Q: The target is large ribosomal subunit protein uL18 from Blochmanniella floridana: MNKKLLRARRALKLRKKLYLLGSVRLVVYRSLRHMYAQIVSEDNCNVLVAASTTEKLIASKLRVTGNKEAAAVVGQVIAERAFKKGIVHVSFDRSGFKYHGRVQILAEYARQFGLKF

The starting binder is a nanobody: QVQLQESGGGLVQPGGSLRLSCAASGFTDDNFYLNWVRQAPEKGLEWVSAIKVDDGRIYYKDSVKGRFTVSRDNAKNTLYLQMNSLKPEDAAQYYCAKGYFAYFGGLEYRGQGTQVTVSS

Structure prediction before any mutation:
């Protein structure tokens, strides 16, 4: 069974649990070159806040968009944007990725800049 | 021209306190962060805390929350880091840094640093 299919199964399982709780979610995704974060509504119909290393403002200030430094910046930015929208409490949705490396760093900086999860 | 100058480092025992100062001048706007960052021997640069200059919001790395306090004296253009309950792992060269982001990836300027040593 390939790694993408296993990750998709883990993500589906977690999302089903979070859906039953009815919480606003901080969803993260990583690729080889980029970090992405979104805060989505309880019903999954709306992206309330987004930040990623594909944005020119963020990418122009980074030497590399796919490392731990970039993850820290995305974590800071998503938390700041959430604050401006009055969003503080979220559930963390790691999209089936393990909680380490870039995913962990993004989460740590999001918490340090005011998100609670 | 932006100028940053750190001071106040020294030798302290575990559990002791120090207050670091950063004289900061030459800014043309307030849409940026002033950061405290540190570097221990053989380690990378570590973000410690930040203040957003335009609104005064202050952020801390989790490992220093409750022990370190950032404050700013606008009349003197001075940023302070009050460090209490110091631990050996806090020993490092401390820098004051200006950046568009709080994290080191967006740091545009920094000073020469001031050394903090924690030993029994």
């Amino acid at each position: 069974m390939n790694k993408k299919l296993l990750r998709a199964r883990r993500a589906l399982k977690l999302r089903k649990k979070l859906y039953l709780l009815g919480s606003v979610r901080l969803v993260v995704y990583r690729s080889l070159r980029h970090m992405y974060a979104q805060i989505v509504s309880e019903d999954n119909c709306n992206v309330l806040v987004a930040a990623s290393t594909t944005e020119k403002l963020i990418a122009s200030k980074l030497r590399v968009t796919g490392n731990k430094e970039a993850a820290a910046v995305v974590g800071q930015v998503i938390a700041e944007r959430a604050f401006k929208k009055g969003i503080v409490h979220v559930s963390f949705d790691r999209s089936g990725f393990k909680y380490h490396g870039r995913v962990q760093i993004l989460a740590e900086y999001a918490r340090q800049f005011g998100l609670k999860f | 021209q932006v100028q940053l100058q750190e001071s106040g480092g020294g030798l302290v025992q575990p559990g002791g306190s120090l207050r670091l100062s950063c004289a900061a001048s030459g800014f043309t706007d307030d849409n940026f962060y002033l950061n405290w960052v540190r570097q221990a021997p053989e380690k990378g640069l570590e973000w410690v805390s930040a203040i957003k200059v335009d609104d005064g919001r202050i952020y801390y790395k989790d490992s220093v929350k409750g022990r370190f306090t950032v404050s700013r004296d606008n009349a003197k253009n001075t940023l302070y880091l009050q460090m209490n309950s110091l631990k050996p792992e806090d020993a490092a060269q401390y820098y004051c840094a200006k950046g568009y982001f709080a994290y080191f990836g967006g740091l545009e300027y920094r000073g020469q640093g001031t050394q903090v040593t924690v030993s029994s």

Where do they meet?

A: All structures and binding effects here are computed, not measured. Numbering runs sequentially along each chain, without an antibody scheme.

The site is largely helical. In the binder's CDR3, Y100 rests on target L57 and K61, F101 on I58, K61, V73 and V77, and Y103 on E69, A72 and Y109. Binder A102 makes a backbone hydrogen bond to target Q76, and E108 forms a salt bridge with target K61. Binder Y33, in CDR1, hydrogen-bonds to target E80. In CDR2, R57 meets target F83 and Y59 meets target F113, while framework W47 and D62 reach target Q112.

Q: Say whether R57M with A102T raises binding.

A: It doesn't; predicted binding falls sharply. R57 lay against target F83, and A102 against target F113, but the variant has no reliable placement. Branched threonine may crowd the backbone bond to target Q76, though either substitution could be responsible.

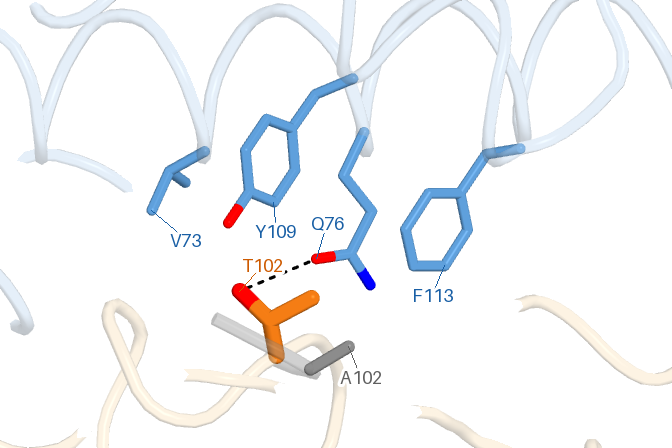
A102T, with the old side chain gray, the new one orange, and target V73, Q76, Y109 and F113 blue. These views use one predicted model apiece and draw its polar contacts as dashes; only those that persist from model to model count as bonds in the text.

Q: Does the Y33S, Y100L, Y103F variant gain or lose affinity?

A: It loses a great deal of predicted affinity, and no dependable complex emerges. Serine is probably too short for Y33's hydrogen bond to target E80, but the CDR3 contacts may suffer too.

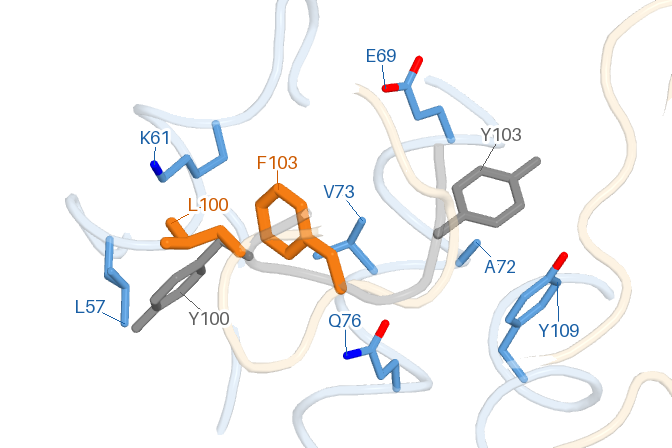
Y103F and Y100L, overlaid on the earlier complex, with target L57, K61, E69 and Y109.

Q: Does F101Y with Y103V reduce affinity?

A: No, modelled affinity increases, and this becomes the working design. Y101 keeps target K61, V73 and V77 and trades I58 for Q76. V103 keeps target A72 and Y109 and trades E69 for V73. Binder Y100 also leaves target L57. Tyrosine's hydroxyl may suit the polar glutamine, and valine the small nonpolar residues, but the trial doesn't separate their effects.

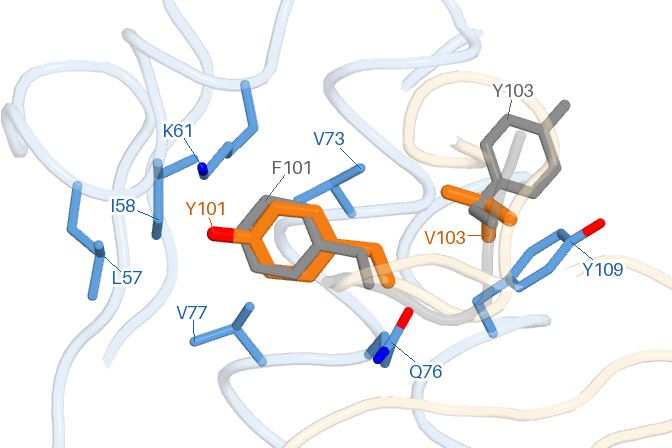
F101Y and Y103V with target K61, V73, Q76, V77 and Y109.

Q: Are Y59I, Y101E and V103T worth making?

A: Probably not; binding is predicted to fall steeply, with no trustworthy arrangement. Glutamate brings charge to where a ring covered target V73 and V77, and threonine adds polarity by target A72. Both could be costly, as could losing the ring against target F113.

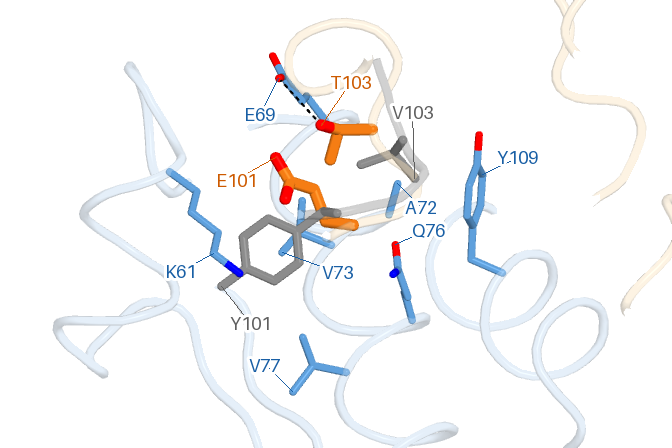
Y101E and V103T with target A72, V73, V77 and Y109.

Q: Does Y33V with F104R raise binding?

A: No, it is expected to lower it greatly, and the new contacts are uncertain. Valine cannot replace Y33's hydrogen bond to target E80 and may lose its contact with F113. Arginine might seem suited to target E69, where F104 rested, but any benefit is hidden.

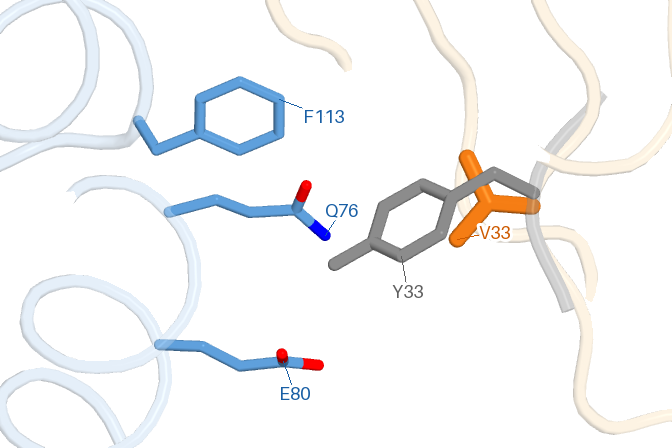
Y33V, overlaid on the earlier complex, with target Q76, E80 and F113.

Q: Is affinity gained or lost with K52R, Y59L and Y100Q?

A: Much is lost in the prediction, which cannot place the binder reliably. K52 only grazed target E80, and Y100 target K61 and Q76. Y59 sat more firmly on target F113, making its ring a plausible but unproven loss.

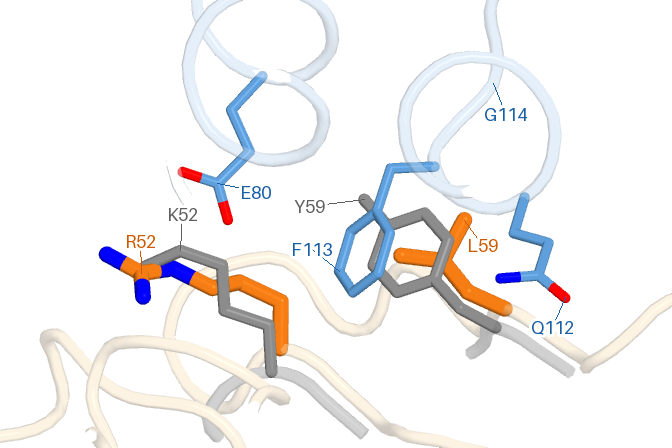
Y59L and K52R with target E80, Q112 and F113.

Q: Does R57H with G105N reduce affinity?

A: No, predicted affinity is about steady, so the working design stays. Histidine lies against target F83 as arginine did. Asparagine makes fuller contact with target E69 than glycine, without an evident net benefit.

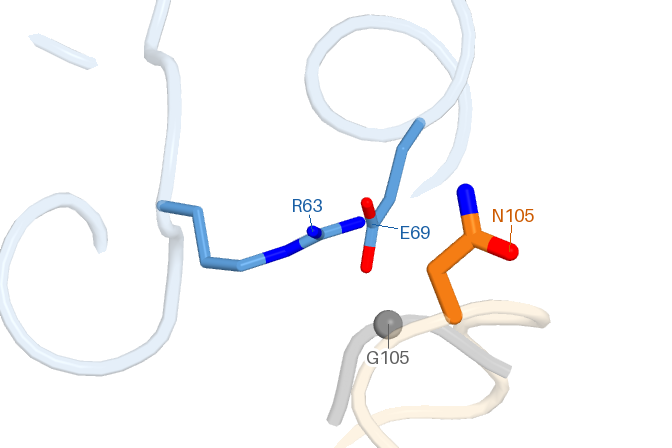
G105N with target R63 and E69.

Q: What about R57V with V103K? Worth it?

A: Probably not; a large drop is predicted, with no convincing complex. V103 nestled against target A72, V73 and Y109, a mostly nonpolar patch that may reject a long, charged lysine. Valine at 57 may also fall short of target F83.

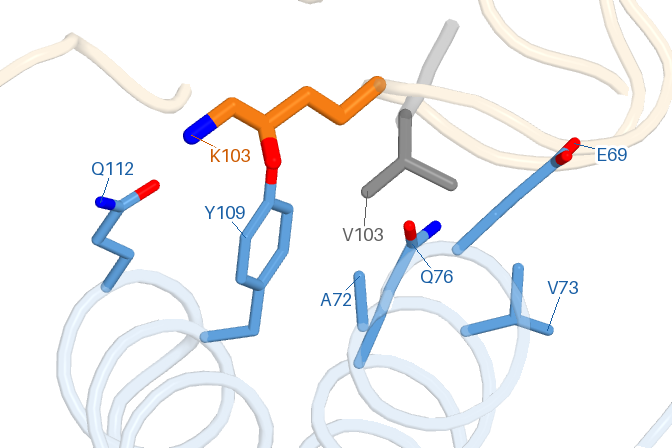
V103K with target E69, A72, V73 and Y109.

Q: Say whether K52S with Y100W raises binding.

A: It doesn't; computed binding is far weaker. Serine gives up a faint touch on target E80, while tryptophan leans on target K61 more than tyrosine did. These contacts don't explain so large a loss.

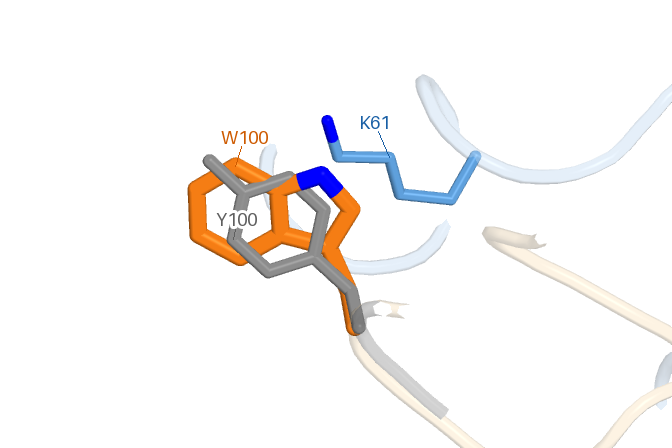
Y100W with target K61.

Q: Does the R57V, Y101L variant gain or lose affinity?

A: It is predicted to lose heavily, and its position is unresolved. Leucine is nonpolar but may not span target K61, V73, Q76 and V77 as Y101 did. R57V, at the contact with target F83, also featured in an earlier large loss, so blame remains open.

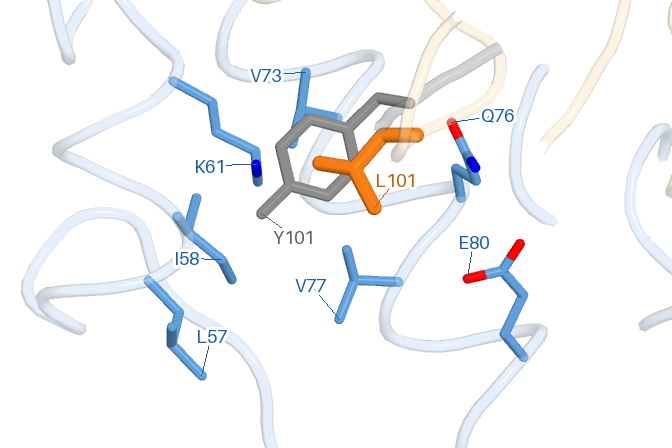
Y101L with target K61, V73, Q76 and V77.

Q: Does Y59V with A102V reduce affinity?

A: Yes, modelled affinity decreases. V59 keeps target F113 and adds Q112. V102 keeps its backbone bond to target Q76 and its contact with F113, and adds Y109. Binder R57 even gains a hydrogen bond to the backbone of target F113. The added contacts don't account for the decline.

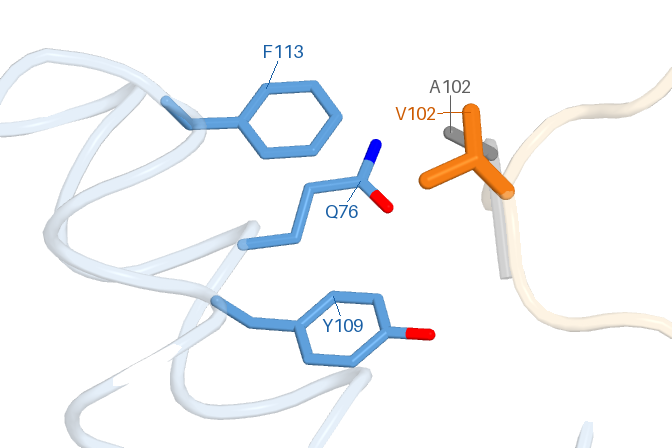
A102V with target Q76, Y109 and F113.

Q: Would Y33E with Y100E be worthwhile?

A: Probably not; binding is expected to fall sharply, and no credible placement remains. Y100 only brushed the target, but Y33 hydrogen-bonded to target E80, which a glutamate would plausibly repel.

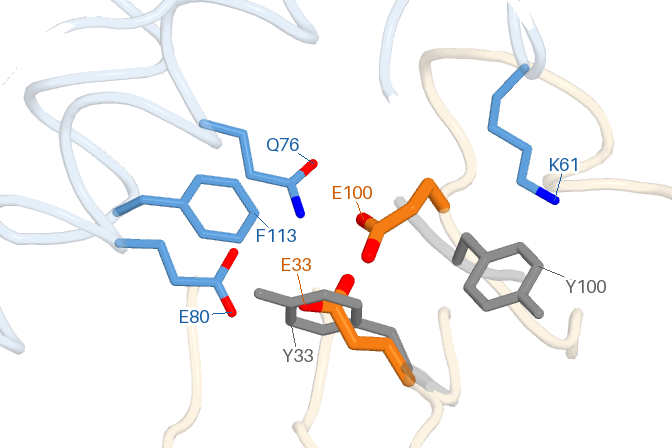
Y33E and Y100E, overlaid on the earlier complex, with target K61, Q76, E80 and F113.

Q: Do Y59I, Y101K and F104W raise binding?

A: They don't; predicted binding drops greatly, leaving the geometry uncertain. The binder loses rings against target F113 and the V73 and V77 patch, and puts a bulkier one by target E69. Lysine, like glutamate before it, may be a poor partner for those valines.

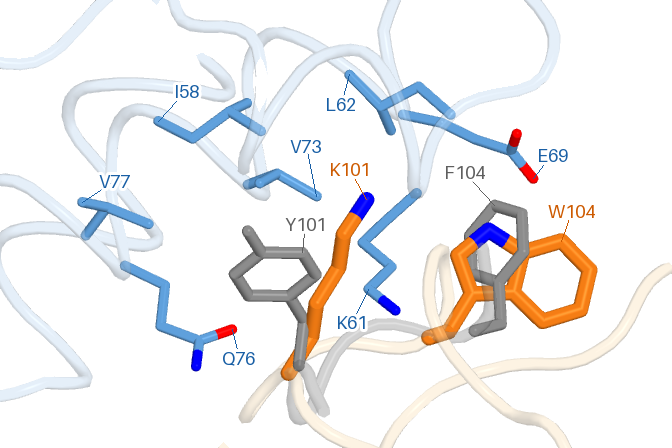
Y101K and F104W, overlaid on the earlier complex, with target K61, E69, V73 and V77.

Q: Explain whether the K52S, Y100F, F104P variant gains or loses affinity.

A: It gains predicted affinity and becomes the working design. F100 makes a backbone hydrogen bond to target Q76, which Y100 only skimmed. P104 touches target E69 less than F104 did, and S52 has no lasting contact. Proline may stiffen CDR3 in a useful shape, though no substitution is isolated. Since K52S is tolerated here, tryptophan looks the likelier problem in the K52S, Y100W trial.

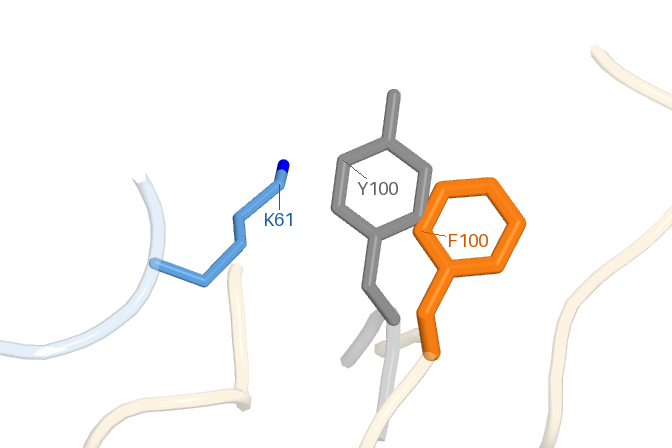
Y100F with target K61.

Q: Do D55K, Y101W and E108R reduce affinity?

A: Yes, computed affinity decreases steeply, with no reliable complex. Neither D55 nor E108 holds the target steadily in the working design, whereas Y101 covers target K61, V73 and V77. Tryptophan may be too large there, although the charge reversals could also matter.

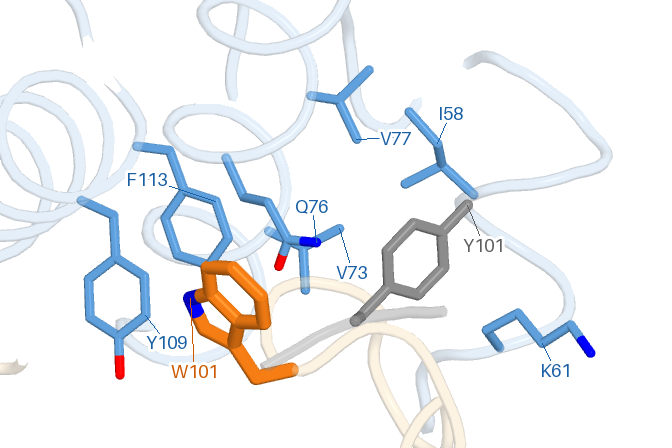
Y101W, overlaid on the earlier complex, with target K61, V73, Q76 and V77.

Q: Are Y33R, D55P and A102V worth it?

A: Probably not; a large loss is predicted, and the binder's placement is doubtful. Arginine could pair with target E80 but may not fit against F113 like tyrosine. A102 now makes backbone bonds to target Q76 and Y109, which extra bulk might disturb. Proline at 55, away from steady contact, could reshape CDR2.

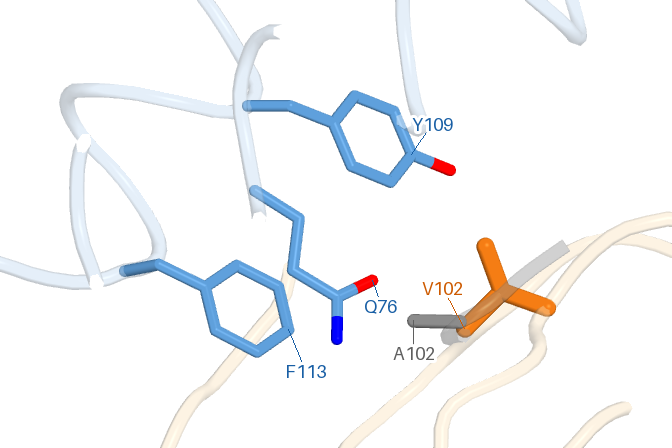
A102V, overlaid on the earlier complex, with target Q76, Y109 and F113.

Q: Say whether S52K with G106L raises binding.

A: It does in the prediction, and both enter the working design. The restored lysine, like serine, has no stable contact. L106 lightly brushes target K61, L62, E69 and V73, where glycine held nothing. Binder V103 shifts from target V73 to A72, and binder W47 leaves target Y109. Leucine may cover the site's edge or settle the loop, but its contribution isn't isolated.

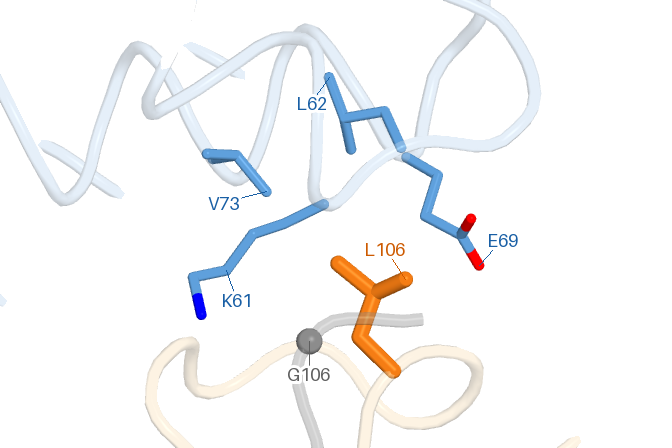
G106L with target K61, L62, E69 and V73.

Q: Does the Y33R, Y101G, G105R variant gain or lose affinity?

A: It loses much of its predicted affinity and has no clear placement. Glycine removes the ring covering target V73 and V77, and arginine replaces the tyrosine bonded to target E80. Any attraction between R105 and target E69, which G105 grazed, apparently cannot compensate.

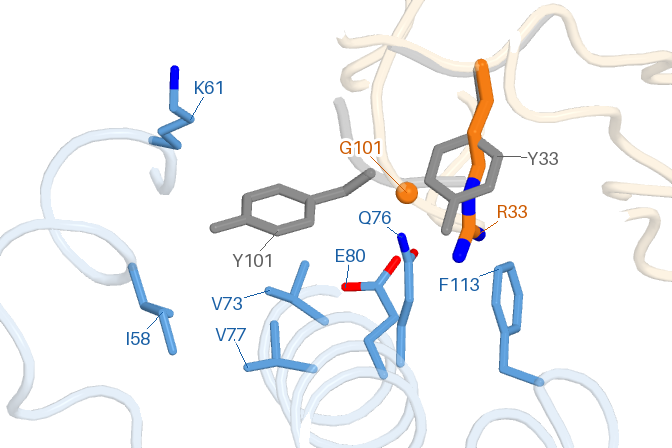
Y101G and Y33R, overlaid on the earlier complex, with target V73, V77, E80 and F113.

Q: Which design comes out best overall?

A: The one carrying Y100F, F101Y, Y103V, F104P and G106L, predicted to bind far better than the start, with a confidently modelled interface: QVQLQESGGGLVQPGGSLRLSCAASGFTDDNFYLNWVRQAPEKGLEWVSAIKVDDGRIYYKDSVKGRFTVSRDNAKNTLYLQMNSLKPEDAAQYYCAKGFYAVPGLLEYRGQGTQVTVSS

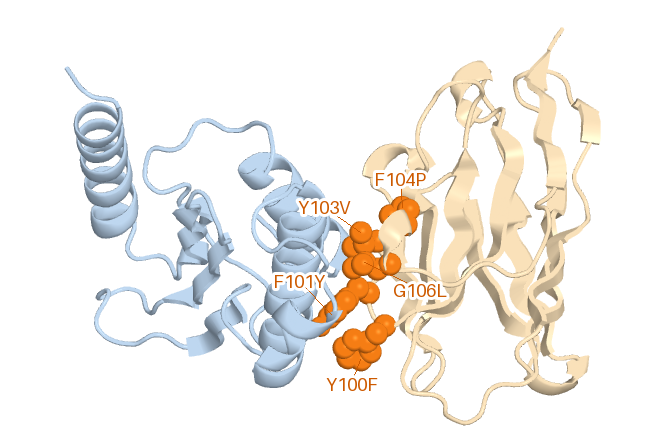
The whole final complex, with the target pale blue, the binder pale orange and side chains that differ from the start as orange spheres.

Q: What does this target want from a binder?

A: The predictions favor a CDR3 with tyrosine at 101 across target K61, V73, Q76 and V77, and a compact, nonpolar valine at 103 against target E69, A72 and Y109. Binder F100 and the small A102 supply backbone hydrogen bonds to target Q76, with A102 also bonding to target Y109. Proline at 104 and leucine at 106 accompany gains despite little direct contact.

Elsewhere, they favor tyrosine at 33, bonded to target E80, with binder Y33, W47 and Y59 gathered around target F113. The binder's own K61 and D62 meet target Q112, and either arginine or histidine at 57 can lie against target F83.

The substitutions came in groups, so individual preferences are inferences. The predictions argue against replacing Y33, Y59 or Y101, enlarging A102, putting tryptophan at 100, or bringing charge to 101 or 103.